Changing the loops of a nanobody against a PTS EIIB type-4 domain-containing protein

The target was a PTS EIIB type-4 domain-containing protein from Bacillota, or possibly one domain of it: MVKYLRVDERLLHGQVAVTWINQVSPTSILIANDEIMENEVAKMALKMVKPAGINLAIRSVDDGAKLLNDPRTEKLQVFVIVRTVQDALRLVRQTTGIQHINIGGIKKKEGSRLVGAAVYVNDDDIETIKKLVEEVGSVEFQMVPADTPKSAKNIL

The starting binder was a nanobody (VHH) of 118 residues: QVKLEESGGGLVQAGGSLRLSCAASGSTSLIDSMGWFRQAPGKEREFVADIRWSGGSTYYADSVKGRFTIYRDNYKNTVYLQMNSLKPEDTAVYYCNARNRLFDNQYWGQGTQVTVSS

The two are predicted to dock like this:
């Protein structure tokens, strides 16, 4: 089952990844991203930062959904990481049981505005987050576990 | 975590036979296949044989077809490699391997030496 879904433009990186993995305490990590499937160097880097004793899968978003729907994952505790809120919505709509979404970091880009610590969203991001709030029970902005989470429903 | 333990290696004359065993323990419910690889001195590790849990399909490297047979014990998490008509070029360290197709992880045993003398 999906224990936690995090949106992070850097996917699995540095001390932030270690901190979140320790907080979530997953058996397994799924990194779901279409672009990384074309980038062997980036995939290798992600494999090198994986903590020992935890399963890792790096998949496209659609193949990630197939993994989450496989009955063999039912008793696993899966920490899912995607790069964008749009990819988070793709997973939510292709699966069941995602109840907690964390939006950790989204970089500044054209047309974006700040809505949380280090979270910049454009109009498309805002519309997508509103859909996630409607379809999922908990959507929060939080960069690290020590931060006070900010509910997306209350900010947007 | 999956732990693999190989046994059955040794010294044998060309034309002889050996049977390797690999026992899997730990979190074995995620294993979809088990198999064998080998590595001769100064060479890269190469595929030898594999058996799928679903359906029991077997796969062999061309160099061992007809001489080696992989099979599993229905009552244990153990696979066997029956090696017949052994040749000096079969001399290598043989490694047990287990895979899960849901995740990218593989598991390896410590290896068992097979030496075929002429």
């Amino acid at each position: 089952m999906v224990k936690y879904l995090r949106v992070d433009e850097r996917l699995l990186h540095g001390q932030v990844a270690v901190t979140w993995i320790n907080q979530v305490s997953p058996t397994s990590i799924l990194i779901a991203n279409d672009e990384i499937m074309e980038n062997e160097v980036a995939k290798m880097a992600l494999k090198m930062v994986k903590p020992a004793g935890i399963n890792l899968a790096i998949r496209s978003v659609d193949d990630g959904a197939k993994l989450l729907n496989d009955p063999r994952t039912e008793k696993l505790q899966v920490f899912v990481i995607v790069r964008t809120v749009q990819d988070a919505l793709r997973l939510v709509r292709q699966t069941t049981g995602i109840q907690h979404i964390n939006i950790g970091g989204i970089k500044k880009k054209e047309g974006s505005r700040l809505v949380g610590a280090a979270v910049y969203v454009n109009d498309d991001d805002i519309e997508t987050i509103k859909k996630l709030v409607e379809e999922v029970g908990s959507v929060e902005f939080q960069m690290v576990p020590a931060d006070t989470p900010k509910s997306a429903k209350n900010i947007l | 975590q999956v732990k693999l333990e190989e046994s059955g290696g040794g010294l044998v004359q060309a034309g002889g036979s050996l049977r390797l065993s690999c026992a899997a323990s730990g979190s074995t419910s995620l294993i979809d296949s088990m198999g064998w690889f080998r590595q001769a001195p100064g060479k890269e590790r190469e595929f030898v044989a594999d058996i799928r849990w679903s359906g029991g399909s077997t796969y062999y490297a061309d160099s061992v077809k007809g001489r080696f047979t992989i099979y599993r014990d229905n009552y244990k998490n153990t696979v066997y490699l029956q090696m017949n008509s052994l040749k000096p070029e079969d001399t290598a360290v043989y490694y047990c391997n287990a895979r899960n197709r849901l995740f990218d992880n593989q598991y390896w045993g410590q290896g068992t030496q097979v030496t075929v003398s002429s």

The site centred on the target's strand from Asn55 to Arg59 and included Ser28 in another strand, Lys47, Leu67 and Arg72 in helices, and Asp70 and Leu76 in loops. The binder met it mainly through Arg101 to Asn105 of CDR3, the third of its binding loops. Residues are numbered sequentially along each chain, without an antibody numbering scheme.

All structures here were predicted, and every binding outcome was computed from them rather than measured. Each round was compared with the reference, the best design up to that point, which at first was the starting binder.

Round 1. Following L30R/D32N in CDR1, predicted affinity for the target decreased relative to the reference. The binder's Leu30 had only grazed the target's Asn55, Arg72 and Leu76, and its Asp32 had no stable partner. Adding a positive charge and removing a negative one may have suited the neighbourhood of the target's Arg72 poorly. However, the variant could not be placed reliably on the target, and neither change was tested alone.

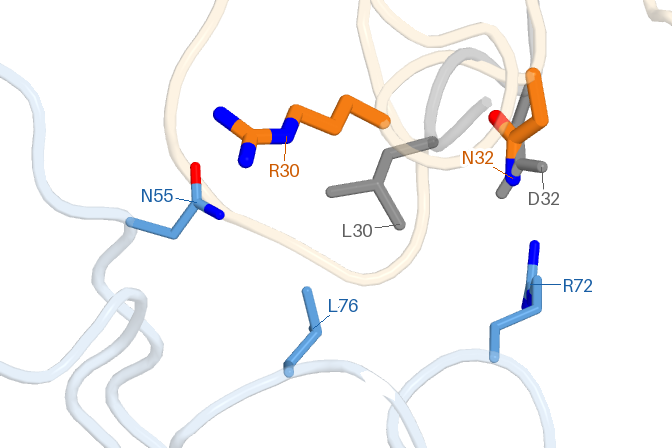
L30R/D32N is laid onto the reference pose near the target's Asn55, Arg72 and Leu76, with old side chains in gray, new ones in orange and target residues in blue. Dashes in these pictures mark polar contacts in a single prediction; a bond that most other predictions lack is treated as absent in the text.

Round 2. Carrying D104E/Y107F in CDR3, the binder was predicted to bind far worse than the reference. Its Asp104 had paired backbone to backbone with the target's Leu56, hydrogen-bonded to the backbone of Ile58 and formed a salt bridge with Arg59. The binder's Tyr107 had just brushed the target's Asn55. Glutamate keeps the charge but carries it one carbon further out, which could have spoiled a close fit. With no dependable model of the complex, the loss of the tyrosine hydroxyl could not be excluded as a cause.

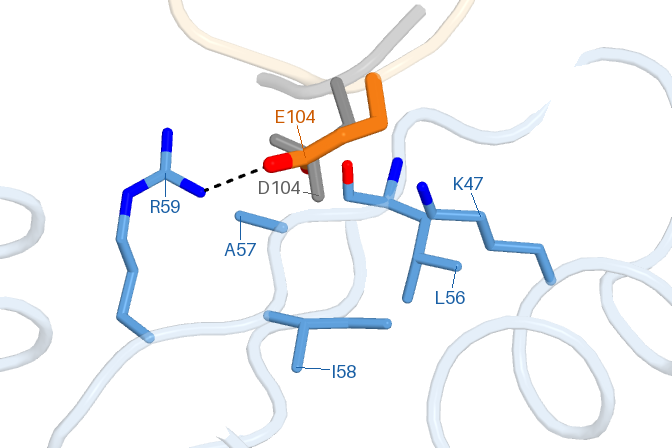
D104E is shown with the target's Lys47 and Leu56 to Arg59.

Round 3. When D104L/N105W was made, modelled recognition of the target deteriorated sharply. The binder's Asn105 had rested against the target's Asn55 and hydrogen-bonded to the backbone of Leu56, extending the polar contacts of its own neighbour, Asp104. Leucine cannot form a salt bridge, and tryptophan is much larger than asparagine. Together they probably disrupted the fit along the strand, although their new positions remained uncertain.

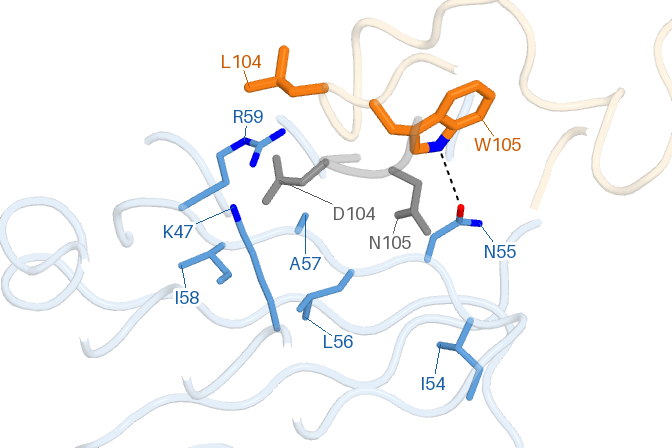
D104L/N105W is shown with the target's Lys47 and Ile54 to Arg59.

Round 4. With D32S/L102R engineered into it, the binder was expected to be a much looser partner. Its Leu102, in CDR3, had lain against the target's Leu67, Asp70 and Arg72 while making a backbone hydrogen bond to Arg59. No convincing binding mode emerged for the variant. A new arginine near two target arginines may have been repelled, and removing the binder's Asp32 shifted the charge in the same direction.

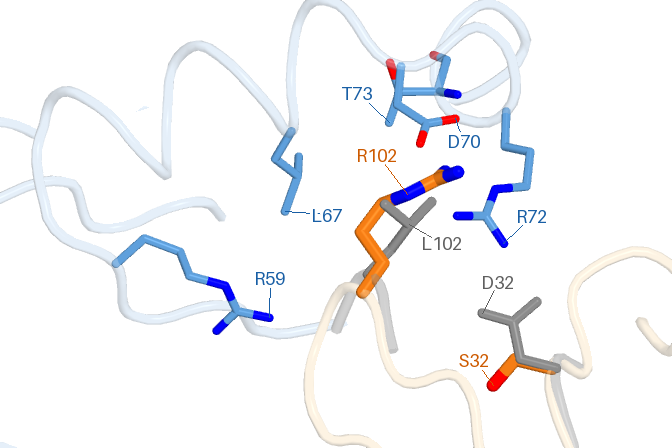
D32S/L102R is laid onto the reference pose beside the target's Arg59, Leu67, Asp70 and Arg72.

Round 5. Computed affinity fell steeply after D104T. This change isolated the binder's Asp104, with its bonds to the target's Leu56, Ile58 and Arg59. Threonine can still hydrogen-bond, but it is uncharged and branches close to the backbone. The new contacts could not be established, yet the result suggested that being small and polar was not enough at this position.

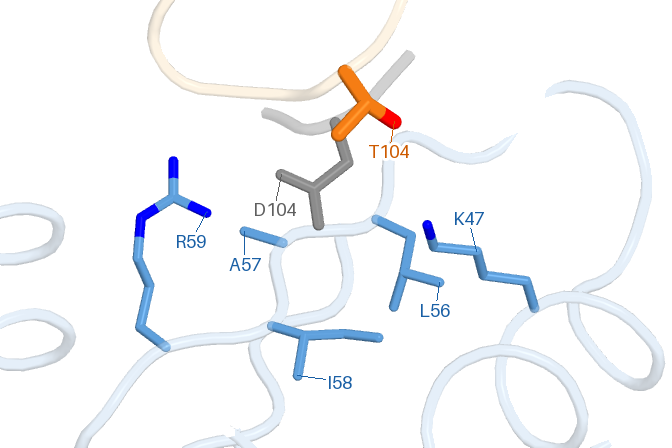
D104T is shown beside the target's Lys47, Leu56, Ile58 and Arg59.

Round 6. The binder carrying L102T/F103W bound far worse than the reference in the prediction. Its Phe103 had nestled among the target's Ser28, Asn55, Leu56, Ala57, Leu67 and Leu76, a largely nonpolar patch. Tryptophan may have been too large for that space, while threonine offered less nonpolar surface than leucine next door. The variant had no trustworthy pose, and the two effects could not be separated.

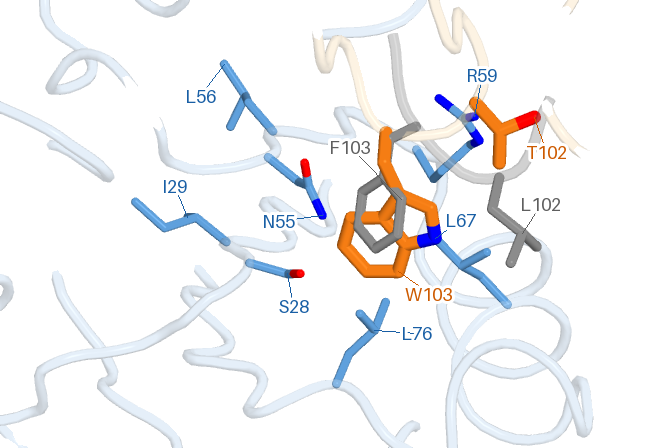
L102T/F103W is shown with target residues including Ser28, Leu56, Arg59, Leu67 and Leu76.

Round 7. Once F103M was made, predicted recognition of the target deteriorated. Methionine is hydrophobic, like the phenylalanine it replaced, but it is a flexible chain instead of a flat ring. It plausibly covered the patch around the target's Ala57, Leu67 and Leu76 less fully, though the model was too uncertain to show this.

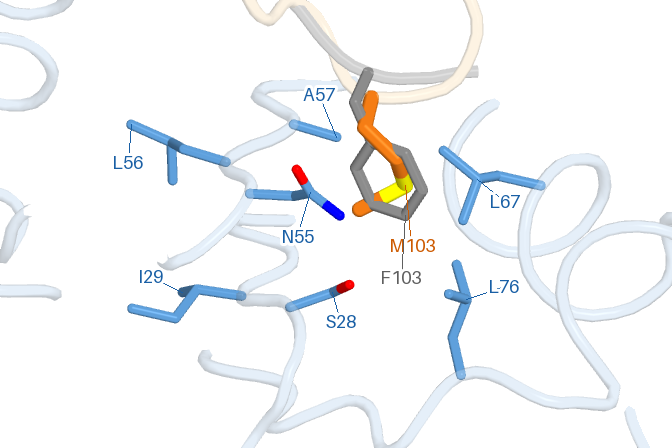
F103M is shown among the target's Ser28, Ala57, Leu67 and Leu76.

Round 8. Engineering in F103Y/D104E gave the target a far looser predicted partner. Both changes look conservative on paper. Even so, one added a hydroxyl to a ring that had sat among target leucines, and the other lengthened the acid that had paired with the target's Arg59. No reliable complex was obtained, and either change could have been responsible. The starting binder remained the reference.

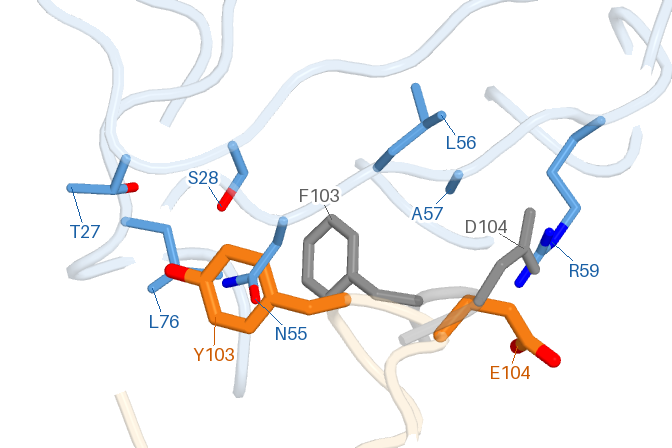
F103Y/D104E is laid onto the reference pose near the target's Ser28, Leu56, Arg59 and Leu76.

Round 9. Following Q106G in CDR3, predicted affinity increased over the reference. Neither the old glutamine nor the new glycine held a lasting contact with the target, and the differences appeared elsewhere in the loop. The binder's Asn100 gained a hydrogen bond to the target's Asn55, and its Arg101 settled against the target's Arg72, despite bringing like charges together. Glycine permits backbone angles that other residues resist, so it may have let the loop seat itself better. Q106G was carried forward in the new reference.

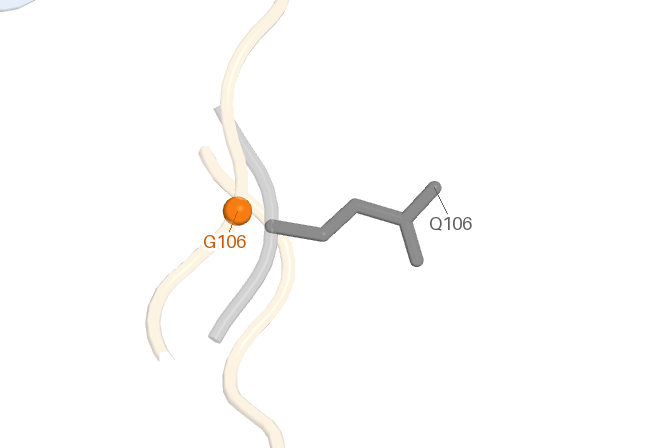
Q106G is shown with no target residue close enough to be drawn.

Round 10. Carrying F103Y/D104L, the binder was modelled as binding far worse than the new reference. In that reference, its Phe103 still occupied the nonpolar patch and its Asp104 still bridged to the target's Arg59. The pair added polarity at a hydrophobic position and removed it at a charged one. That mismatch was a likely cause, although the variant's placement was unresolved.

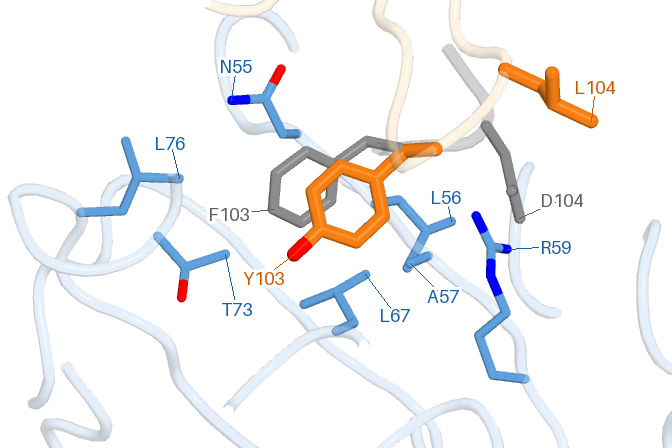
F103Y/D104L is laid onto the reference pose near the target's Leu56, Arg59, Leu67 and Leu76.

Round 11. With S33V made in CDR1, computed recognition deteriorated greatly. Neither serine nor valine at this binder position touched the target consistently. Elsewhere, the binder's Asp32 gained a salt bridge with the target's Arg72, while its Asn100 lost the hydrogen bond to the target's Asn55. Valine may have shifted the loops, but this exchange of contacts did not explain so large a loss.

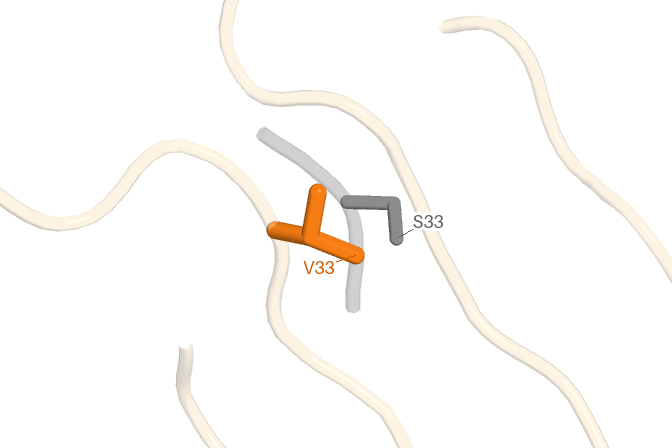
S33V is shown without target residues, none being near enough to draw.

Round 12. With L102F built in, the binder became a much looser partner in the prediction. In the reference, its Leu102 leaned on the target's Asp70 and Arg72 and bonded through its backbone to Arg59. Phenylalanine kept the hydrophobic character, so its greater bulk and rigid shape were the likelier problems. There was no firm pose in which to check for a clash.

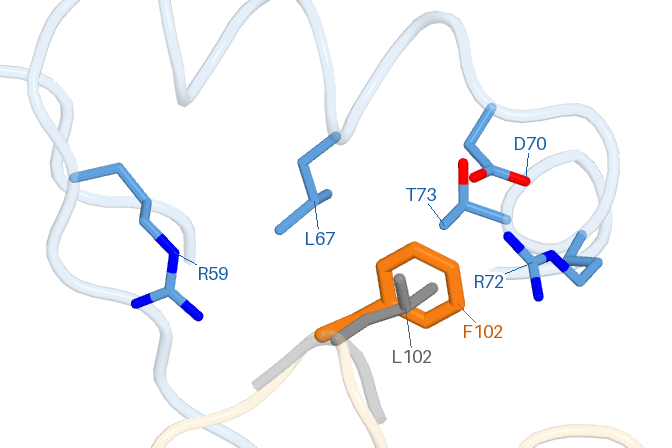
L102F is shown with the target's Arg59, Leu67, Asp70, Arg72 and Thr73.

Round 13. Predicted affinity was roughly maintained after G55D in CDR2. The binder's Gly55 had made no persistent contact with the target, and neither did the aspartate, so the added charge apparently had little to act on. The change was not carried forward.

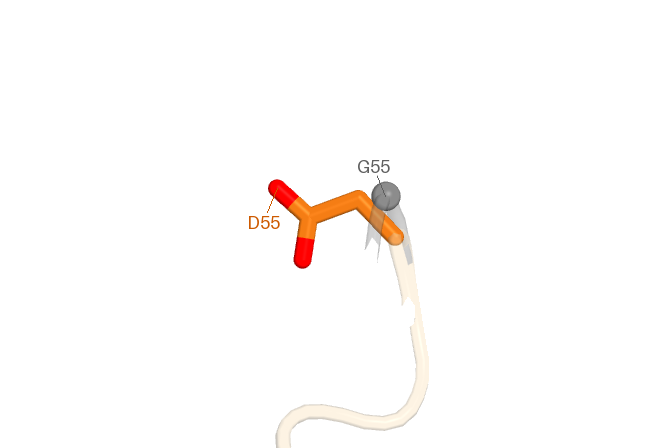
The binder's G55D change is shown with no target residue within drawing distance.

Round 14. Bearing F103L, the binder was expected to bind far worse than the reference. Leucine is nonpolar but shorter and branched, and it probably could not span the target's surface from Ser28 and Asn55 to Leu67 and Leu76 as the ring had. As with methionine in round 7, the variant found no well-defined position. These two single changes suggested that shape mattered here as well as hydrophobicity.

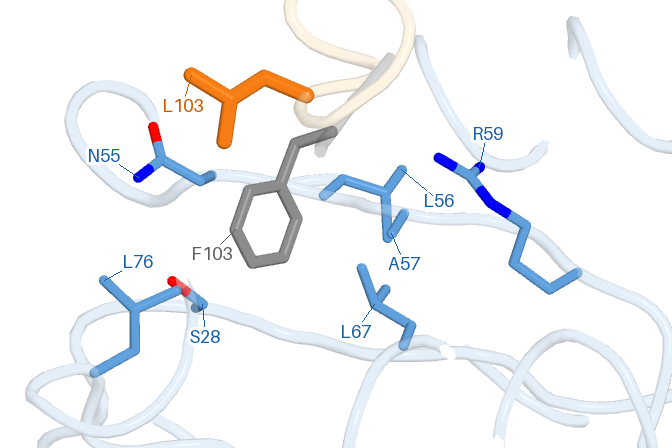
F103L is shown among the target's Ser28, Asn55, Ala57, Leu67 and Leu76.

Round 15. When N100S/R101Y was made in CDR3, predicted recognition of the target improved. The binder's Ser100 gave up the hydrogen bond that asparagine had made to the target's Asn55. Its Tyr101 only skimmed the target's Arg59, whereas the old arginine had pressed against the like-charged Arg72. That target arginine now formed a salt bridge with the binder's Asp32 and a hydrogen bond with the backbone of its Ser29. The binder's Asp104 also gained contact with the target's Lys47, while its Phe103 lost touch with the target's Leu67. Relief of charge repulsion was a plausible explanation, but neither change was tested alone. Both were kept.

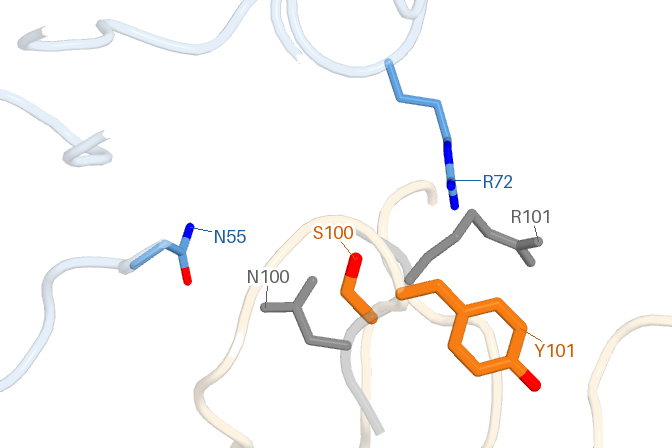
N100S/R101Y is shown with the target's Asn55 and Arg72.

The best design overall carried N100S/R101Y/Q106G: QVKLEESGGGLVQAGGSLRLSCAASGSTSLIDSMGWFRQAPGKEREFVADIRWSGGSTYYADSVKGRFTIYRDNYKNTVYLQMNSLKPEDTAVYYCNARSYLFDNGYWGQGTQVTVSS

It was predicted to bind far better than the starting binder, with moderate confidence in the modelled interface. Around the central CDR3 contacts, its Asn105 and Tyr107 both hydrogen-bonded to the target's Asn55. The binder's Leu30 rested on the target's Leu76, and its framework residue Gln1 bonded to the backbone of the target's Gly53.

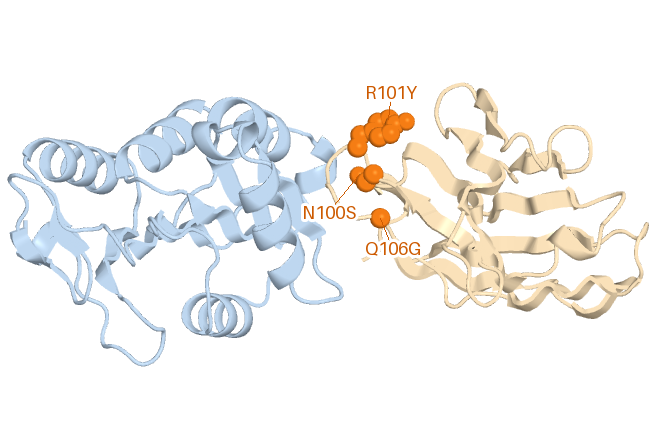
The whole final complex is shown with the target in pale blue, the binder in pale orange and the side chains that differ from the start as orange spheres.

Against this target, the predictions favored a binder whose positions 102 to 105 lay along the target's strand from Asn55 to Arg59. They preferred a medium-sized aliphatic leucine at 102, a plain phenyl ring at 103 for the nonpolar patch, and a short acidic aspartate at 104 to meet the target's backbone and Arg59. A small hydrogen-bonding asparagine suited 105, although its only replacement came in a pair. Every variant that altered this stretch lost predicted affinity, even when the changes looked conservative.

The predicted gains came from the flanks of that stretch, with glycine at binder position 106 and the uncharged pair of serine and tyrosine at 100 and 101. The models also favored keeping the binder's Ser33 over valine and, more tentatively, offering the target's Arg72 an acidic partner while avoiding positive charge nearby.